Nanobody mutations against a Schlafen AlbA-2 domain-containing protein

Target, a Schlafen AlbA-2 domain-containing protein or one domain of it: MNIFQMEKKMPALIKELIQLNEGKTLEFKRDLSSPKNFLKTLVAFANSAGGRLVFGVEDKTQAIVGIENPLDEEERLCNIISDSIEPRLVPNIEMTTIEEKTLFIVEVF

Starting nanobody, numbered sequentially along the chain: EVQLVESGGGLVQAGESLRLSCAASGSISNYLAVGWYRQPPGKQREGVAAIAISGRIDYAESVKGRFAISKANAKNTVYLQMNSLRPEDTAVYYCKVSRLLGSYWGQGTQVTVSS

Modelled complex:
């Protein structure tokens, strides 16, 4: 898929992966450096109609920075969530790669 | 928000060269892609050249070998070197920065190539 086709299809592909529904929110986080903040977001999603949190993207600018060492960071993310949220929250966590940048998509229903 | 301003357009003879510049008001280094589109008279806007965040470069078939895209991230500027221009290259040329959701567009610069 060339860049021009990717640009046309990218917003639709992202919306499909996130499965946006009425009442759900979409938030971006640059990385996993602020566990307290993203845990609050995930708890808020669990107490509402749900939402999606995308790691590897700068919130204000939507700059795509990606997650380095994605397998290690996915394990770290799972451990942080498992250790920190009670009652236990098991979100859907998916990886996706866009132009060699890996993002995490975390869904809570 | 990033503002984009194109420059370098004008009237030239077929076979001549032009260099377009796109000055951005902020960083262009971590967006999905940066590139050039054009709208010929009476036609839909079409892609010309783009650089993806990975560094991958694509060109429209009609411009391969004649046009070269580059960028200077330190200057927040994207360039399009247009060589061996033809009358069919006549168009308004737009700079575009693509984000994950949405994009930024410049206002365009006119390029007219006479035979």
């Amino acid at each position: 898929m060339n860049i021009f086709q990717m640009e046309k299809k990218m917003p639709a592909l992202i919306k499909e992966l996130i499965q946006l529904n009425e009442g759900k929110t979409l938030e971006f986080k640059r990385d996993l450096s602020s566990p307290k903040n993203f845990l609050k977001t995930l708890v808020a999603f669990a107490n509402s109609a749900g939402g999606r949190l995308v790691f590897g993207v700068e919130d204000k600018t939507q700059a795509i920075v990606g997650i380095e060492n994605p397998l290690d960071e996915e394990e770290r993310l799972c451990n942080i969530i498992s250790d920190s949220i009670e009652p236990r929250l098991v979100p859907n966590i998916e990886m996706t790669t866009i132009e060699e940048k890996t993002l995490f998509i975390v869904e809570v229903f | 928000e990033v503002q984009l301003v194109e420059s370098g357009g004008g009237l030239v003879q077929a076979g001549e060269s032009l260099r377009l510049s796109c000055a951005a008001s902020g960083s262009i280094s971590n967006y999905l892609a940066v590139g050039w589109y054009r709208q010929p008279p009476g036609k839909q806007r079409e892609g010309v050249a783009a650089i993806a965040i990975s560094g991958r470069i694509d060109y429209a078939e009609s411009v391969k070998g004649r046009f070269a895209i580059s960028k200077a991230n330190a200057k927040n500027t994207v360039y399009l070197q247009m060589n061996s221009l033809r009358p069919e290259d006549t168009a308004v040329y737009y700079c575009k920065v693509s984000r994950l959701l949405g994009s930024y567009w410049g206002q365009g610069t006119q390029v007219t190539v006479s035979s």

All structures and binding effects described here are computed predictions, not laboratory measurements.

What does p.Arg99Leu + p.Leu101Ile, in the nanobody's CDR3, do to the starting design?

Prediction: The mutant outperforms it in silico and becomes the parent sequence for further mutations. Leu99 rests against target Gln62, as arginine did. Ile101 keeps target Ile14 but loses Pro11 and a backbone hydrogen bond to Gln62, while binder Ala33 leaves target Glu7. These losses do not explain the gain, and neither mutation can be credited alone.

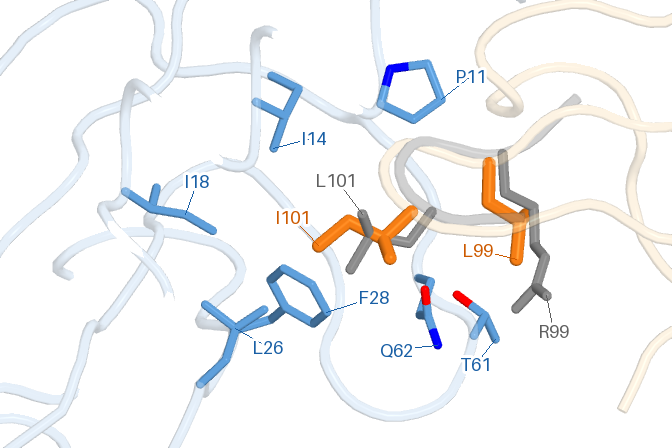
p.Arg99Leu + p.Leu101Ile near target Pro11, Ile14 and Gln62, with old side chains gray, new ones orange and target residues blue. In every panel, a dashed line is a polar contact in that particular model; only those that persist from model to model count as bonds in the text.

How does p.Leu32Ala in CDR1 fare?

Prediction: It underperforms the parent sequence by a wide margin. Leu32 lies against target Met6 and Ile64, whereas the alanine mutant cannot be placed reliably. A methyl group is probably too short to cover this hydrophobic surface.

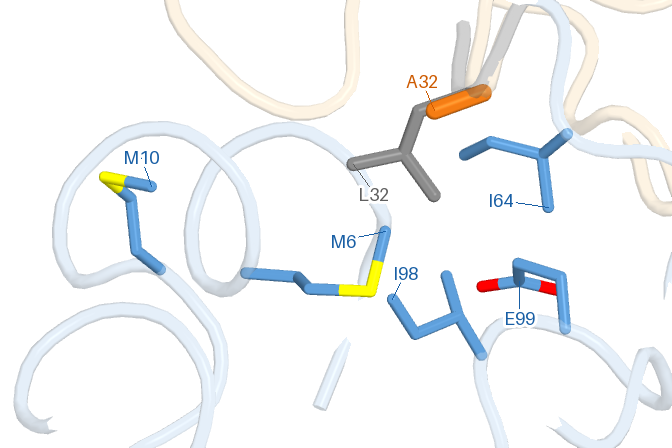
p.Leu32Ala near target Met6, Met10 and Ile64.

What follows from p.Asn30Tyr, also in CDR1?

Prediction: The mutant underperforms in silico. Tyr30 still touches target Ala63 but lacks the backbone-to-backbone hydrogen bond that Asn30 makes with target Ile64. Binder Leu32 gains target Glu99, which apparently does not compensate.

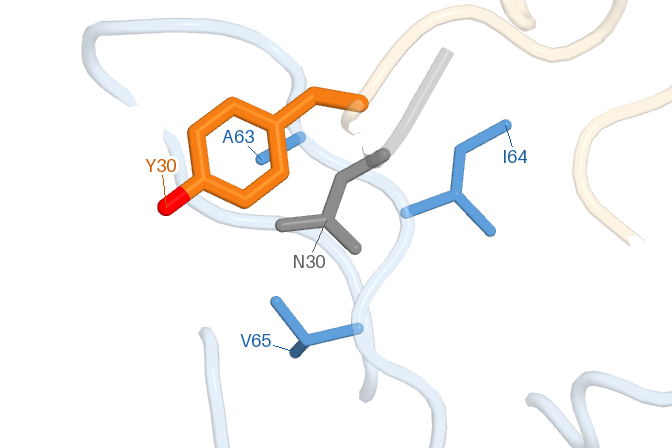
p.Asn30Tyr near target Ala63, Ile64 and Val65.

What is the effect of p.Leu100Arg in CDR3?

Prediction: It heavily underperforms, and no dependable binding pose emerges. Leu100 sits among target Ile14, Ile64 and Leu103, where burying a charge would likely be costly.

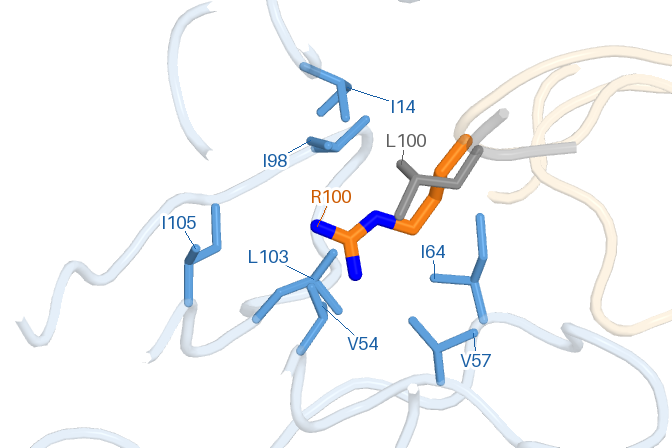
p.Leu100Arg overlaid on the parent pose, near target Ile14, Ile64 and Leu103.

How does p.Asn30Phe in CDR1 compare with the parent sequence?

Prediction: This mutant outperforms it in silico and replaces it. The nanobody shifts on the target. Position 30 leaves target Ala63 and Ile64 to lie against Gly51, Arg52, Glu107 and Phe109, with a backbone hydrogen bond to Arg52. Binder Leu32 trades target Met6 and Ile64 for the helix residues Leu13 and Leu17, and binder Ala33 regains target Glu7. The phenyl ring plausibly suits a surface formed by a glycine, another ring and the stems of long side chains, though the whole rearrangement may contribute.

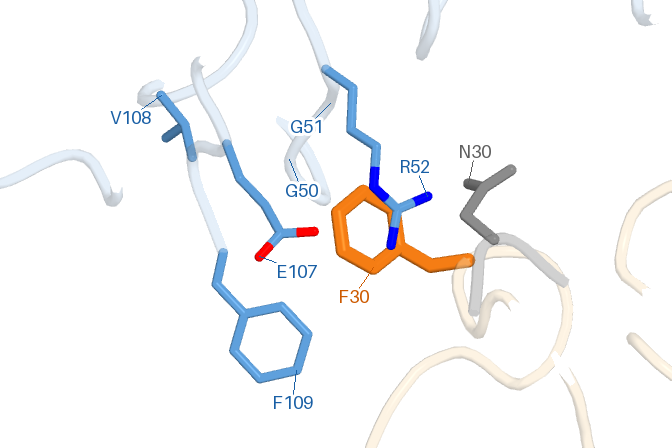
p.Asn30Phe near target Gly51, Arg52, Glu107 and Phe109, with the earlier binder overlaid on the mutant's pose.

What about p.Gly102Asn in CDR3?

Prediction: The mutant roughly matches the parent sequence and is not kept. Neither residue has a lasting contact with the target, which may be why the change matters little, although binder Ile101 picks up target Glu94.

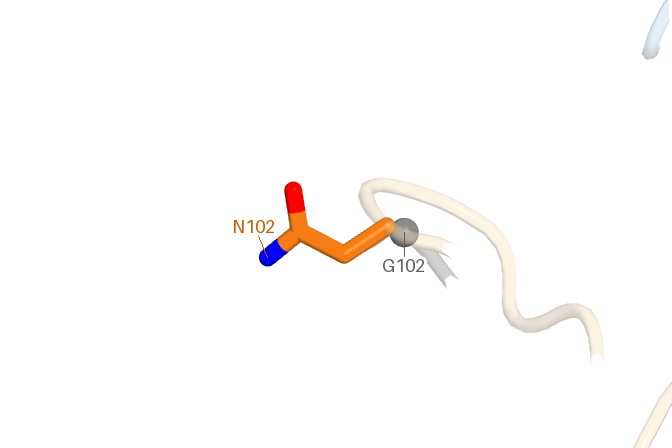
p.Gly102Asn, with no target residue near enough to draw.

How does p.Tyr31Lys + p.Leu99Phe, spanning CDR1 and CDR3, perform?

Prediction: The pair underperforms badly in silico. Position 31 has no consistent target contact with either side chain. Leu99 meets target Phe109 in the shifted pose, but Phe99 only grazes target Met10, and binder Phe30 loses target Gly51 and Glu107. The larger ring may unsettle this patch, though the lysine could also be responsible.

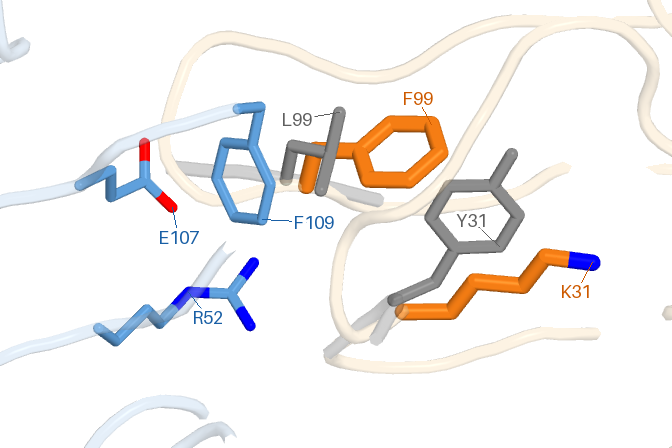
p.Tyr31Lys + p.Leu99Phe near target Arg52, Glu107 and Phe109.

What happens with p.Ala33Arg + p.Arg56Asn, in CDR1 and CDR2?

Prediction: The mutant greatly underperforms the parent sequence. Ala33 fits against target Glu7 and Leu13. Arg33 keeps Leu13 and hydrogen-bonds to the target's Met6 backbone, but brings its positive charge close to target Lys8. Position 56 swaps a hydrogen bond to the target's Met1 backbone for one to Glu16. The pose moves, taking binder Tyr37 and Ala50 off target Phe4, and Ala50 off Ile3 too. Crowding and repulsion may outweigh the new bonds, including a salt bridge from binder Asp58 to target Lys8.

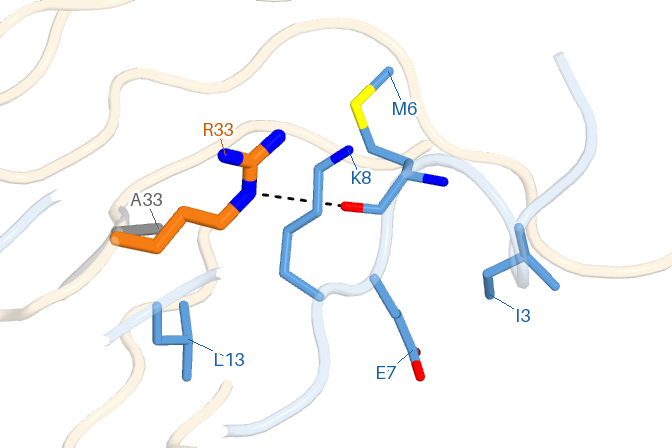
p.Ala33Arg near target Met6, Glu7, Lys8 and Leu13.

What does p.Ile101Lys in CDR3 do?

Prediction: It outperforms the parent sequence in silico and is carried forward. Both side chains touch target Asn92, so the contacts do not account for the gain. A positive charge may suit the nearby target Glu94 and Glu107, but no salt bridge appears.

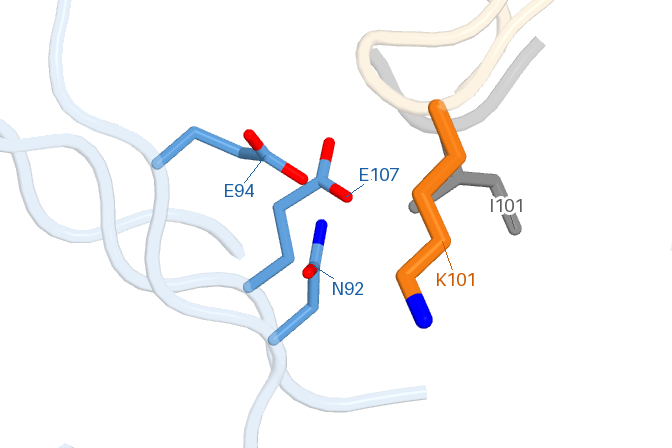
p.Ile101Lys near target Asn92, Glu94 and Glu107.

How does p.Ile53Leu in CDR2 fare?

Prediction: Leucine underperforms isoleucine here. Ile53 spans target Glu16, Leu17 and Leu20, while Leu53 reaches only Leu20. Binder Ser54 loses its packing with target Glu16, and binder Phe30 slides from target Arg52 and Glu107 toward Thr25, Ala49 and Gly50. Since the two residues are isomers, the position of the branch seems to matter.

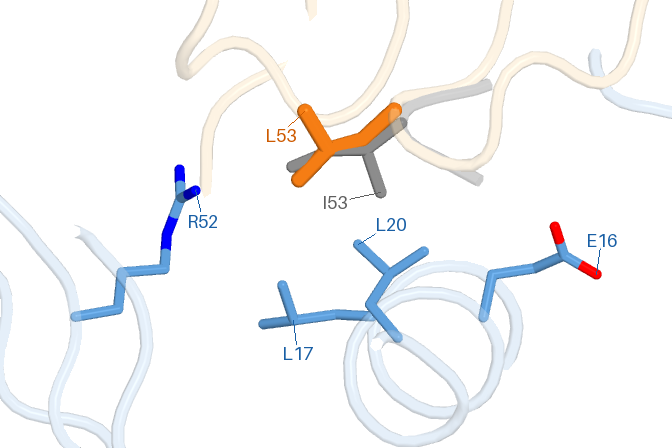
p.Ile53Leu near target Glu16, Leu17 and Leu20.

What is the result of p.Ser54Asn in CDR2?

Prediction: In silico, the mutant underperforms severely. Ser54 nestles against target Glu16 and hydrogen-bonds to it, but with asparagine the complex has no trustworthy pose. An amide can also donate hydrogen bonds, so its size or geometry is the likelier problem.

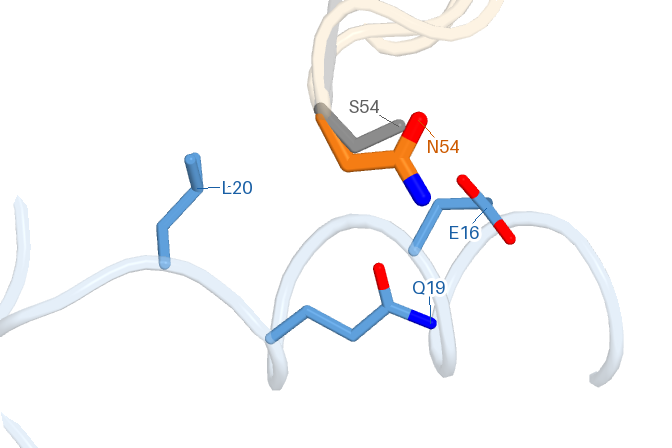
p.Ser54Asn overlaid on the parent pose, near target Glu16, Gln19 and Leu20.

And p.Ser54Asp at the same position?

Prediction: This too greatly underperforms, with the nanobody's placement left uncertain. Aspartate is likewise bigger than serine, and it would replace the hydrogen-bond donor facing target Glu16 with a repelling charge.

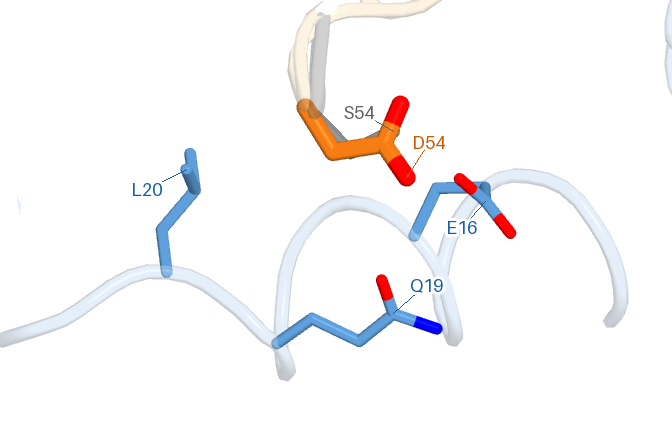
p.Ser54Asp overlaid on the parent pose, near target Glu16, Gln19 and Leu20.

What comes of p.Phe30Ser + p.Ser54Thr, in CDR1 and CDR2?

Prediction: The mutant underperforms by a large margin and settles into no reliable pose. Ser30 removes the ring that covers target Gly51, Arg52, Glu107 and Phe109. Thr54 retains a hydroxyl but adds a methyl group that might crowd target Glu16. Either or both could be at fault.

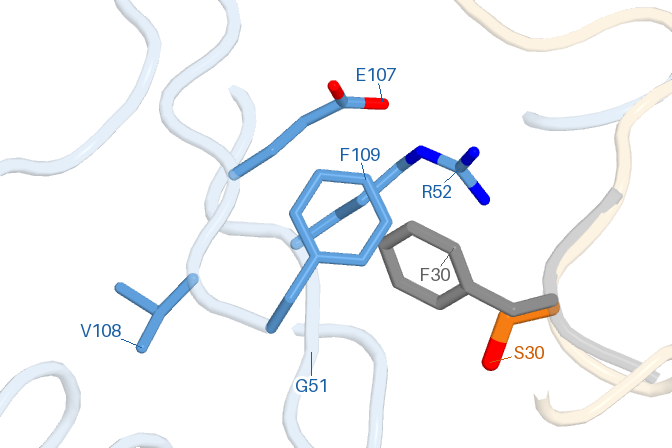
p.Phe30Ser overlaid on the parent pose, near target Gly51, Arg52, Glu107 and Phe109.

How does p.Phe30Tyr in CDR1 compare?

Prediction: It sharply underperforms in silico. The nanobody swings back toward its earlier pose. Position 30 leaves the target's Arg52 and Phe109 patch for Ala63 and Val65, with a backbone-to-backbone hydrogen bond to Ile64. Binder Leu32 abandons target Leu13 and Leu17 for Met6, Ile64 and Glu99. Both tyrosine mutants end up beside target Ala63, suggesting that the phenylalanine site does not accommodate the extra hydroxyl.

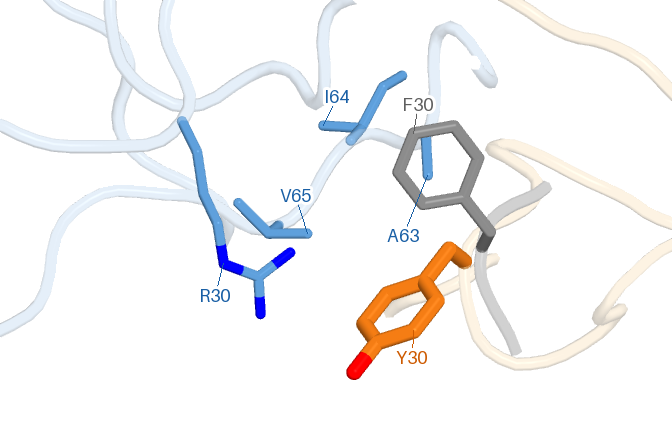
p.Phe30Tyr near target Ala63, Ile64 and Val65, with the earlier binder overlaid on the mutant's pose.

What does p.Leu32Glu in CDR1 do?

Prediction: The parent sequence far outperforms this mutant. Leu32 contacts target Met10, Leu13, Leu17 and Arg52. Glu32 keeps Leu13 and forms a salt bridge with Arg52, but loses Met10 and Leu17 and approaches the similarly charged target Glu107. Binder Phe30 also loses its packing with target Arg52 and Glu107. Even with another salt bridge, from binder Arg56 to target Glu16, ion pairs seem a poor substitute for hydrophobic fit.

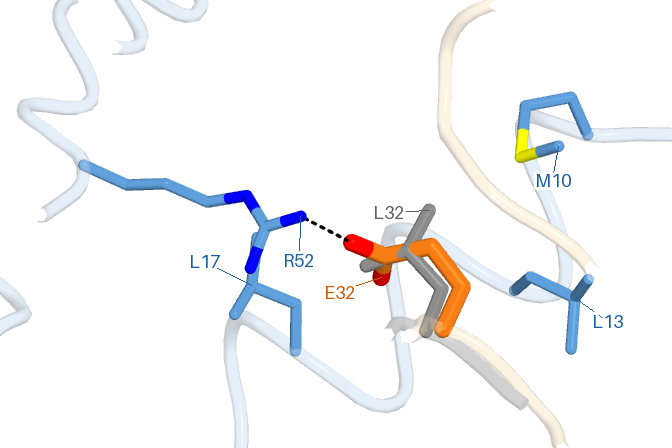
p.Leu32Glu near target Met10, Leu13, Leu17 and Arg52.

How does p.Leu32Val + p.Leu100Met, in CDR1 and CDR3, fare?

Prediction: It underperforms heavily in silico. The shorter Val32 retains only target Leu13. Met100 keeps target Ile14, Ile105 and Glu107 and gains Arg52, but gives up Met10 and Glu94. Binder Phe30 again loses its packing with target Arg52 and Glu107. Shape appears to matter alongside hydrophobicity, although the two effects cannot be separated.

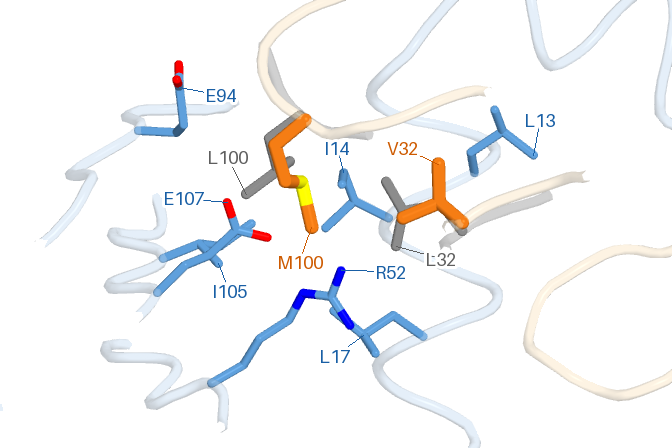
p.Leu32Val + p.Leu100Met near target Leu13, Ile14, Arg52 and Ile105.

What follows from p.Phe30Ile + p.Ala33Tyr, both in CDR1?

Prediction: A large drop results, with the mutant underperforming the parent sequence. Ile30 keeps target Phe109 and the backbone hydrogen bond to Arg52, but no longer lies against Gly51, Arg52 or Glu107. Tyr33 keeps target Glu7 and exchanges Leu13 for Ile3. Binder Leu32 loses target Met10, while binder Arg56 gains target Ile3 and a salt bridge to Glu16. Losing the flat ring at 30, adding bulk at 33, or both may loosen the fit.

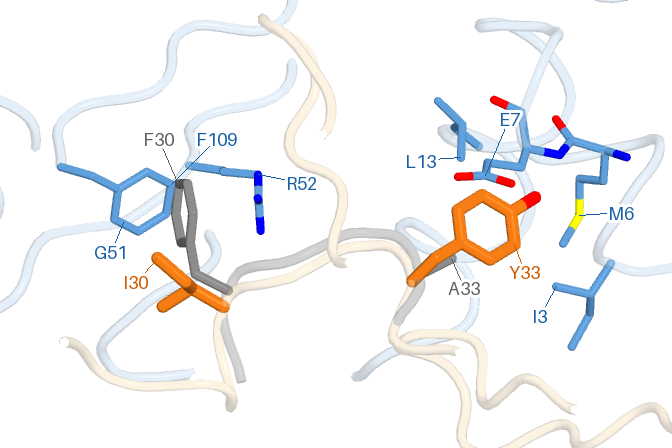
p.Phe30Ile + p.Ala33Tyr near target Ile3, Glu7, Arg52 and Phe109.

What is the effect of p.Ile51Asn + p.Ile53Asp in CDR2?

Prediction: The mutant strongly underperforms in silico, and its pose is unresolved. Ile51 only brushes target Ile3, whereas Ile53 lies along target Glu16, Leu17 and Leu20. Aspartate would probably repel Glu16 and suit the leucines poorly, though Asn51 might also disturb the nanobody's own fold.

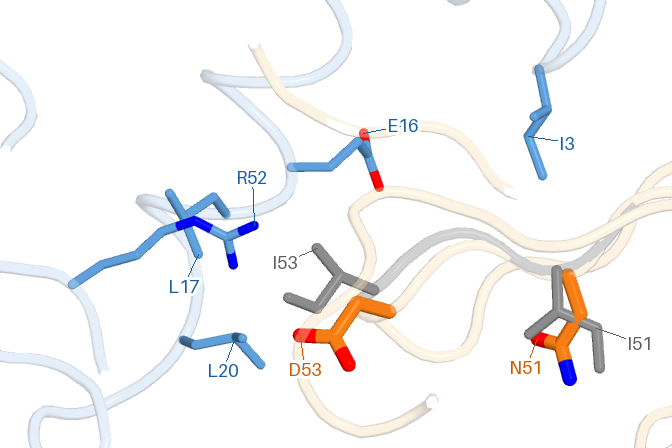
p.Ile51Asn + p.Ile53Asp overlaid on the parent pose, near target Ile3, Glu16, Leu17 and Leu20.

The best design overall carries p.Asn30Phe + p.Arg99Leu + p.Leu101Lys relative to the start. It far outperforms the starting nanobody in silico, and its interface is predicted with confidence.

Final nanobody: EVQLVESGGGLVQAGESLRLSCAASGSISFYLAVGWYRQPPGKQREGVAAIAISGRIDYAESVKGRFAISKANAKNTVYLQMNSLRPEDTAVYYCKVSLLKGSYWGQGTQVTVSS

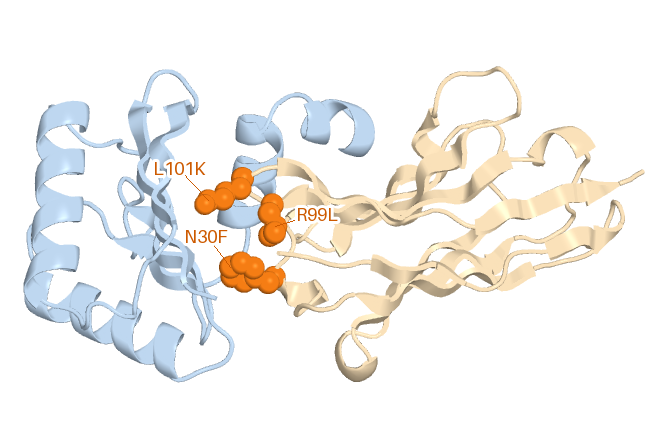
The final complex, with the target pale blue, the nanobody pale orange and side chains that differ from the start as orange spheres.

For this target, the predictions favor a closely fitted hydrophobic center. Binder Phe30 covers target Gly51, Arg52, Glu107 and Phe109, with binder Leu99 also meeting Phe109. Binder Leu32 and Leu100 together cover target Met10, Leu13, Ile14, Leu17 and Ile105, and the beta-branched binder Ile53 lies along target Glu16, Leu17 and Leu20.

Around that center, the predictions favor a small hydroxyl side chain, binder Ser54, facing target Glu16, and Lys101 beside target Asn92. They are also consistent with keeping Ala33 small. Other modelled contacts were never mutated, so their importance is untested: binder Tyr37, Lys96 and Ser98 bond to target Glu7, while binder Tyr37, Ala50, Ala52 and Asp58 hold the stretch from target Asn2 to Phe4.

The predictions disfavor tyrosine at 30, a shorter or acidic side chain at 32, arginine at 100, leucine at 53, and asparagine or aspartate at 54. Bulky residues at 33, phenylalanine at 99 and aspartate at 53 are also suspect, though they appear only in paired mutations.